The target is a Rhodovulum protein annotated as polyketide cyclase / dehydrase and lipid transport.

Target sequence: MDRFVIDHAAPVRTVAHELIPASRERVWHTLTDFERWPAWNDTIRGVRQIGPLAHGSVLIWTDAHGLTLIAQIARLEPCACIGWIGQAGEVQAGYLLTLIEKGDATLASVEASVASGLARQLPGLTERALNAALRRGLAALGRESVRRSA

Starting binder: MSPEERRRLERLIASSGYFFALPDVVRLAREAGELDEILRRLARAFVKVIRRRLPGARREEVRRAFLKFFAKLPPSPEYEQLKRELLRALEE

Backbone model:
């Protein structure tokens, strides 16, 4: 049974988009090369992938502050869509990335949902901060995808 | 508090306030000229969450857990300010 990646009942849900001037296949490769993320995304200290790039495999994310999110890949359509659901203590998060071909470029979209006590207390602030973080992450993905295309 | 409850408190502190959000909160608040107010709101919200989720946690145990958490972070004026606001909110 497929689990929904995005919890539509979560107190915080947001989406960001970026048009990346690189092919969908190059963006996909950059995105799913998880253990290389720290080399181009300065908010991530490390990612450990346990298992193949497949539904059910585990991603252990460590952010720049040493905080750990343990996530499981819950949706995967090669070159088109990947999503994971994770938990860090009382925080539950889902992330869904979708890539759509636009000529020689790629429209990359990321949707995220976050449920936590703090998200319930300060939903507006949390939503704005999460959206800014998603936009920054997409920009970094775009830059690295372009660099790898050259 | 039991060792299990202490671990739950430490995980709650580590996960609730800082995952993906704090650098952006600081930047947005600084750009708006509202950093002091936003950090106070964050601190009060965070203490409220802890008191709701772990009502048996004693104030000194929560204080120690905050200090342990902040000792692991790289130095930053904003983290020191947030730490002060959290400790202040805990006494209220």
């Amino acid at each position: 049974m497929d689990r929904f990646v995005i919890d539509h009942a979560a107190p915080v849900r947001t989406v960001a988009h970026e048009l990346i001037p690189a092919s969908r296949e190059r963006v996909w490769h950059t995105l799913t090369d998880f253990e290389r993320w720290p080399a181009w995304n300065d908010t991530i200290r490390g990612v450990r992938q346990i298992g193949p790039l497949a539904h059910g495999s585990v991603l252990i994310w460590t952010d720049a502050h040493g905080l750990t999110l343990i996530a499981q890949i819950a949706r995967l359509e090669p070159c088109a869509c990947i999503g994971w659901i994770g938990q860090a203590g009382e925080v539950q998060a889902g992330y869904l990335l979708t890539l759509i071909e636009k000529g020689d470029a790629t429209l990359a979209s990321v949707e995220a949902s976050v449920a936590s006590g703090l998200a319930r207390q300060l939903p507006g602030l949390t939503e704005r901060a999460l959206n800014a973080a998603l936009r920054r992450g997409l920009a970094a993905l775009g830059r690295e995808s372009v660099r790898r295309s050259a | 508090m039991s060792p299990e409850e202490r671990r739950r408190l430490e995980r709650l502190i580590a996960s609730s306030g800082y995952f993906f959000a704090l650098p952006d909160v600081v930047r947005l608040a600084r750009e708006a000229g509202e950093l002091d107010e936003i950090l106070r709101r964050l601190a009060r919200a965070f203490v409220k969450v802890i008191r709701r989720r772990l009502p048996g946690a004693r104030r000194e145990e929560v204080r120690r857990a905050f200090l342990k958490f902040f000792a692991k972070l790289p130095p930053s004026p904003e983290y020191e300010q947030l730490k002060r606001e959290l400790l202040r909110a805990l006494e209220e």

All structures and binding effects here are computed, with nothing measured at the bench.

The first trial puts p.Ala14Trp and p.Phe20Tyr into helix 1 of the starting binder, our initial template, and predicted affinity is compromised. Beforehand, Ala14 only grazes target Leu67 and Phe20 has no consistent partner. The mutant cannot be placed reliably on the target, so contacts cannot tell us which mutation is responsible.

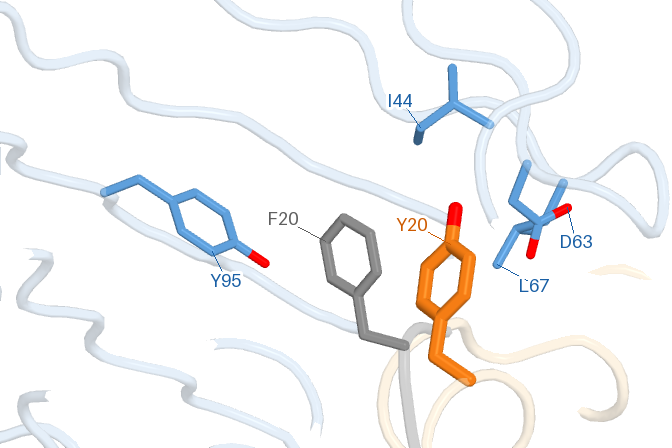
Binder p.Phe20Tyr, with the old side chain gray, the new one orange, and target Ile44, Asp63, Leu67 and Tyr95 blue. Dashes in these pictures mark polar contacts in a single prediction; a bond that most other predictions lack is treated as absent in the text.

With p.Phe20Trp in helix 1 and p.Ala45Val in helix 3 installed instead, the binder is predicted to be far inferior. The template's Ala45 rests against target Leu122, while the mutant's binding mode is uncertain. Both mutations add bulk, so crowding is possible, but their effects cannot be separated. Neither is kept.

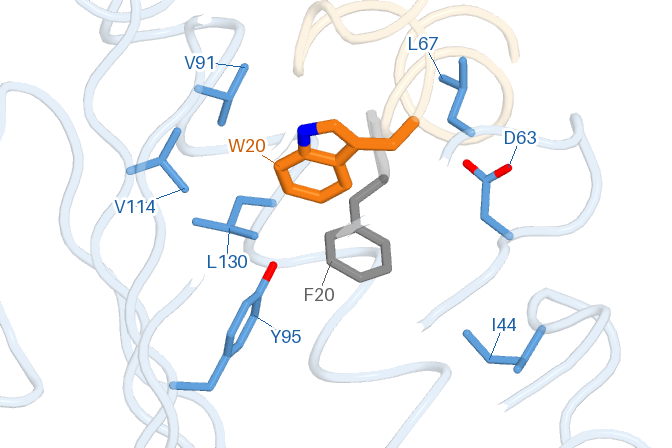
Binder p.Phe20Trp among target residues including Leu67, Val91, Tyr95 and Leu130.

Think of p.Lys48Thr, in helix 3, as neutral for predicted binding. Lysine both touches and hydrogen-bonds to target Gln121, whereas the shorter threonine only touches it. That bond probably contributes little, as is common where water competes for polar groups. The template keeps Lys48.

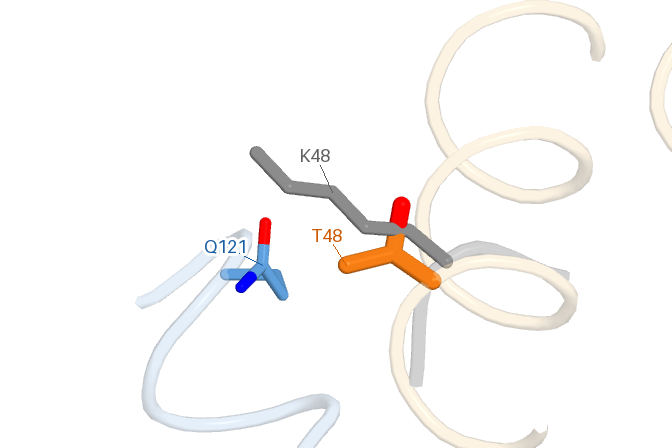
Binder p.Lys48Thr beside target Gln121.

If p.Gly17Phe and p.Phe20Met are tested together in helix 1, they are expected to come out far ahead of the template. Gly17 hardly reaches target Leu118, but Phe17 packs against it. Met20 engages target Leu118, Leu125 and Thr126, where Phe20 had no stable contact. Binder Ser15, Tyr18 and Ala21 also pick up target Val91, Asp63 and Ala129, respectively. Flexible methionine plausibly molds to this leucine-rich surface, and replacing glycine may steady the helix, though the credit belongs to the pair. This variant becomes the template.

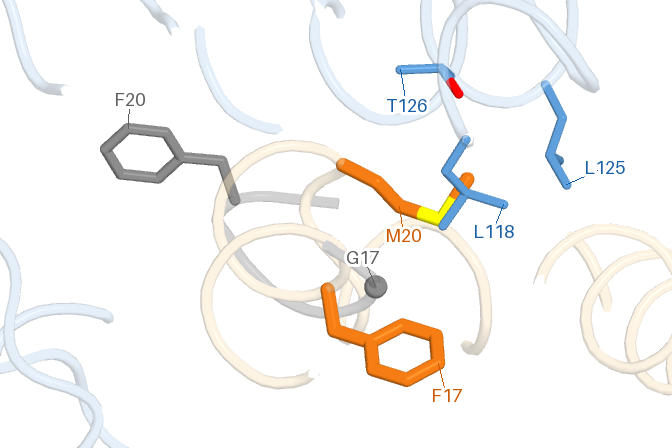
Binder p.Gly17Phe and p.Phe20Met with target Leu118, Leu125 and Thr126, the old binder superimposed on the new pose.

For p.Met20Phe combined with p.Arg53Glu in helix 3, modelled affinity is severely compromised. Phe20 touches the same three target residues as methionine. The clearer change is at binder position 53, where a salt bridge to target Glu90 gives way to two neighboring negative charges. Repulsion is a reasonable explanation, although a poorer fit of the rigid ring may contribute. The template stands.

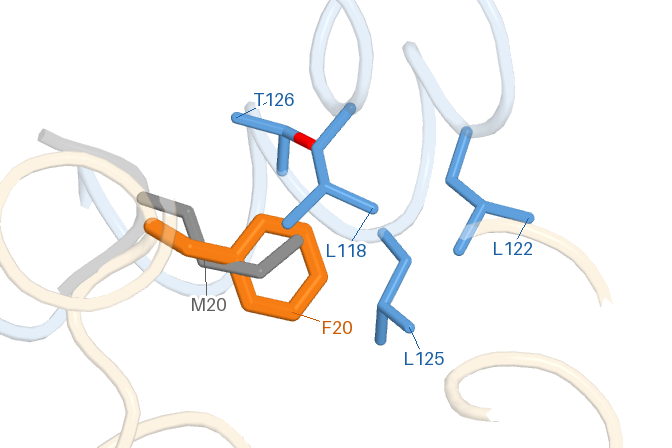
Binder p.Met20Phe with target Leu118, Leu122, Leu125 and Thr126.

With p.Tyr18Ile in helix 1 and p.Tyr79Ile in helix 5, the design is computed to be a much poorer binder. Ile18 keeps target Leu67 and Leu69 and adds Thr68 and Ala88, but loses Asp63. Ile79 gives up a faint contact with target His65, and binder Phe17, Met20 and Val25 each lose some packing. A branched aliphatic side chain may substitute badly for the flat, polar-tipped Tyr18, but neither mutation is isolated, and both are dropped.

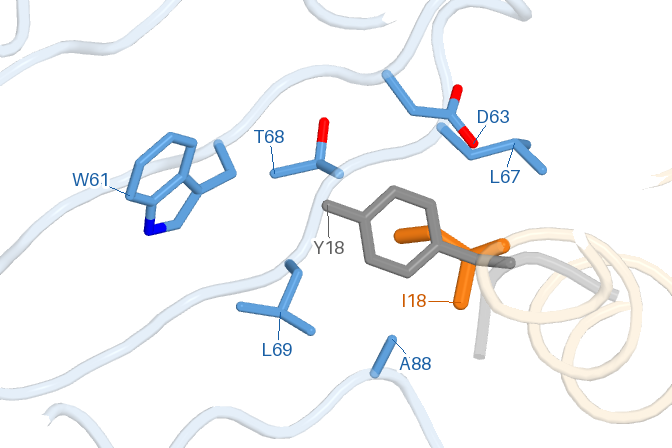
Binder p.Tyr18Ile with target Trp61, Asp63, Leu67, Thr68, Leu69 and Ala88.

Consider p.Leu28Phe in helix 2 plus p.Ala45Tyr in helix 3 a large downgrade to predicted binding. Phe28 retains target Arg128 and Ala129 and adds Leu125, while Tyr45 trades target Leu122 for Gly117, Leu118 and Gln121. The whole binder shifts, gaining contacts such as a salt bridge from its Glu31 to target Arg128, but losing helix 1 contacts with target Val91, Leu118 and Leu125. The larger rings may be levering it out of a better seat. The template is unchanged.

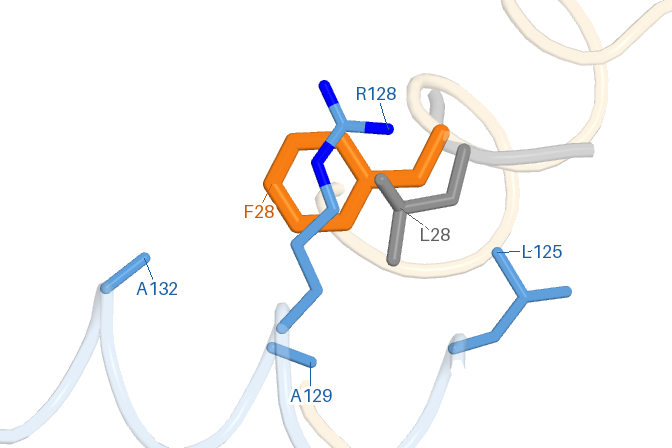
Binder p.Leu28Phe with target Leu125, Arg128, Ala129 and Ala132, the old binder superimposed on the new pose.

Test p.Arg27Ala in helix 2 with p.Ala45Val, and the prediction puts the pair behind the template. Ala27 removes a positive charge near target Arg136, which sounds helpful, and makes no lasting contact itself. Val45 keeps target Leu122 and adds Gln121, but binder Leu42 loses its hold on Leu122. Every variant enlarging Ala45 has fared worse, suggesting limited room, although each carries a second mutation. This pair is also set aside.

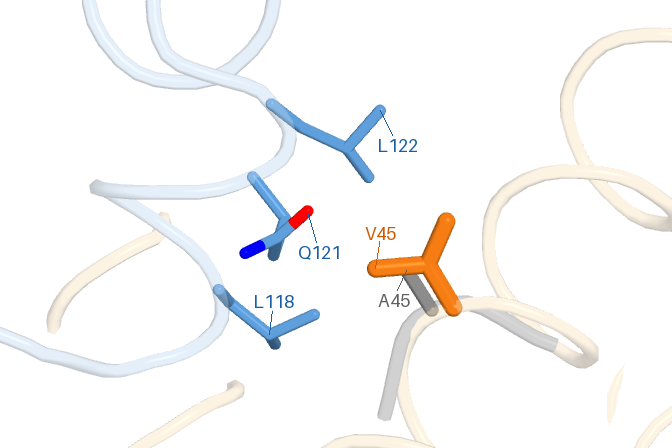
Binder p.Ala45Val with target Leu118, Gln121 and Leu122.

Predicted affinity for p.Leu42His, in helix 3, is badly compromised. Leu42 nestles against target Leu118 and Leu122, and the histidine variant has no trustworthy bound arrangement. A polar ring probably fits poorly between these leucines, whose side chains offer it no hydrogen bonds. Leu42 stays.

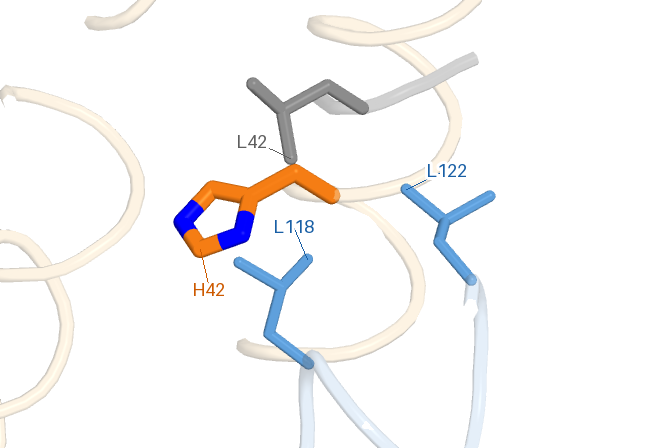
Binder p.Leu42His with target Leu118 and Leu122.

With p.Ser16Glu installed in helix 1, the binder is predicted to be superior. Serine only brushes target Val91 and Leu118. Glutamate packs against both, along with Ser116 and Gly117, and hydrogen-bonds to target Ser116 and the backbone of Gly117 and Leu118. Those last two residues begin a helix, where free backbone NH groups welcome a negative charge, so the carboxylate likely acts as a cap. The gain comes despite binder Phe17 losing target Leu118 and binder Met20 losing target Leu125 and Thr126. Glu16 joins the template.

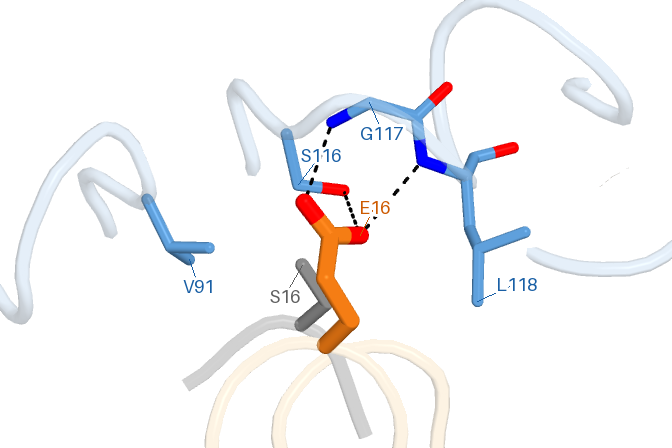
Binder p.Ser16Glu with target Val91, Ser116, Gly117 and Leu118.

Think of p.Leu42Val with p.Arg53Tyr, both in helix 3, as neutral for computed binding. Val42 keeps target Leu122 but no longer reaches Leu118. Tyr53 still lies against target Glu90, exchanging the salt bridge for a hydrogen bond to target Arg120. Binder Phe17 and Val49 now contact target Leu118, perhaps making up for the shorter valine. Neither mutation is carried forward.

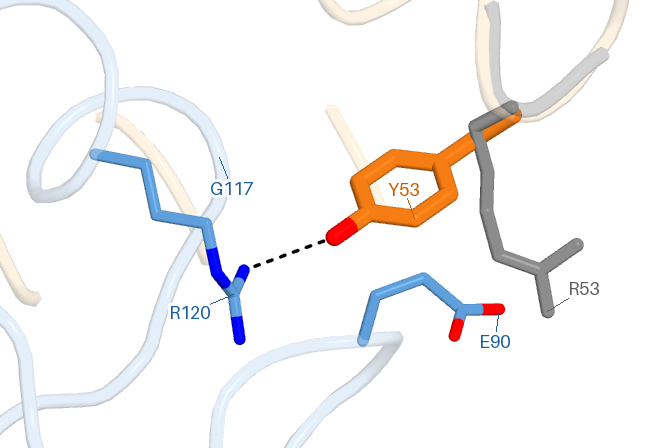
Binder p.Arg53Tyr with target Glu90, Gly117 and Arg120.

If p.Val25Ile in helix 2 is tested with p.Leu42Ile, the design is expected to trail the template. Ile25 touches target Leu125 and Ala129 just as valine does, but Ile42 leaves target Leu118 and Leu122 for Leu125. Binder Glu16 also loses its hydrogen bond to target Ser116, and binder Phe19 loses target Tyr95. Altered branching at position 42 is the likelier culprit, though unproven, and both mutations are discarded.

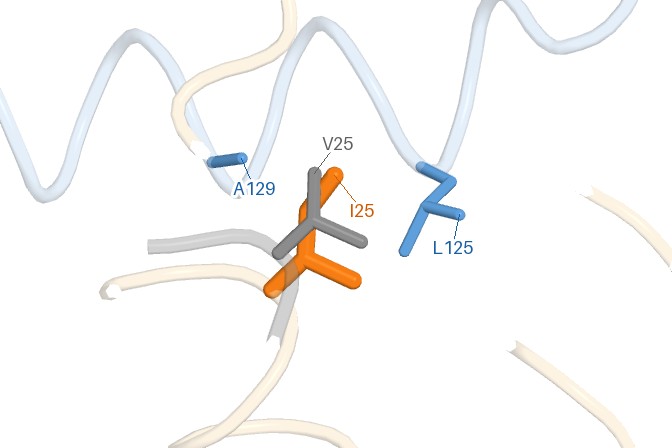
Binder p.Val25Ile with target Leu125 and Ala129.

For p.Arg53Tyr alone, predicted affinity is essentially unaltered. Tyrosine again preserves packing against target Glu90 and replaces the salt bridge with a hydrogen bond to target Arg120. The trade appears even, so a positive charge seems dispensable here. The template retains Arg53.

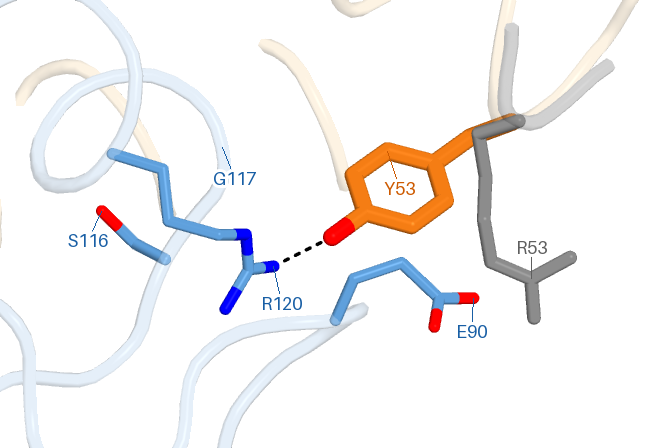
Binder p.Arg53Tyr with target Glu90, Ser116, Gly117 and Arg120.

With only p.Leu42Val installed, the modelled binder is inferior and is not adopted. Valine again holds target Leu122 and loses Leu118. Binder Met20 gains target Leu122, Leu125 and Thr126, but binder Glu16 and Phe19 lose target Val91 and Tyr95, respectively. Leucine's reach seems useful in this template. The same mutation is tolerated alongside Tyr53, a difference the contacts do not fully explain.

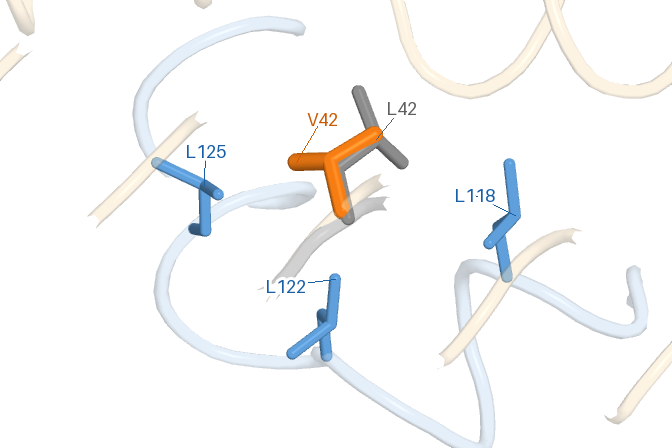
Binder p.Leu42Val with target Leu118, Leu122 and Leu125.

Regard p.Asp24Pro, in helix 2, as a major downgrade to predicted binding. Aspartate sits against target Ala129, Ala132 and Ala133 and forms a salt bridge with Arg136, while proline keeps only Ala129. Losing the charge pair and packing probably explains the result, and proline's constrained backbone may add to the cost. Asp24 stays.

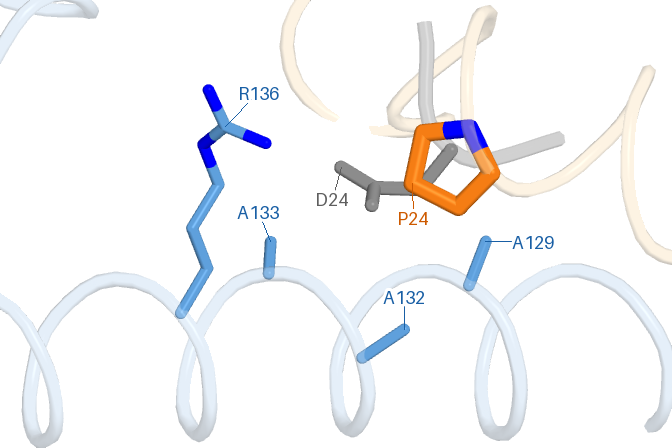
Binder p.Asp24Pro with target Ala129, Ala132, Ala133 and Arg136.

The best design overall carries p.Ser16Glu, p.Gly17Phe and p.Phe20Met. It is predicted to bind far better than the starting binder, with a confidently modelled interface.

Final binder: MSPEERRRLERLIASEFYFMALPDVVRLAREAGELDEILRRLARAFVKVIRRRLPGARREEVRRAFLKFFAKLPPSPEYEQLKRELLRALEE

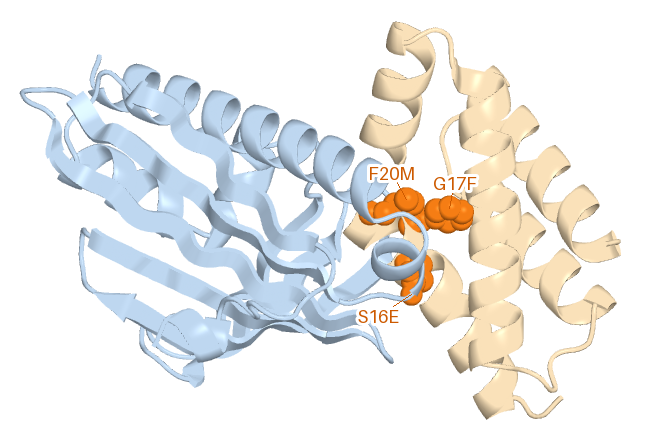
The final complex, with the target pale blue, the binder pale orange, and the mutated Glu16, Phe17 and Met20 side chains as orange spheres.

For this target, the predictions favor hydrophobic coverage of its Leu118, Leu122 and Leu125, flanked by well-placed acidic groups. On the binder, that means leucine at 42 and the Phe17 and Met20 pair, although only Met20 of that pair keeps a steady contact in the final model. Glutamate at 16 suits the start of the target helix at Gly117, and aspartate at 24 suits target Arg136. Binder Tyr18 and Phe19 supply aromatic packing around target Leu69, while binder position 53 accepts arginine or tyrosine.

The predictions disfavor histidine at binder position 42, valine there on its own, and proline at 24. On the weaker evidence of paired mutations, they also argue against enlarging Ala45, putting isoleucine at 18 or 42, and placing a negative charge at 53 beside target Glu90.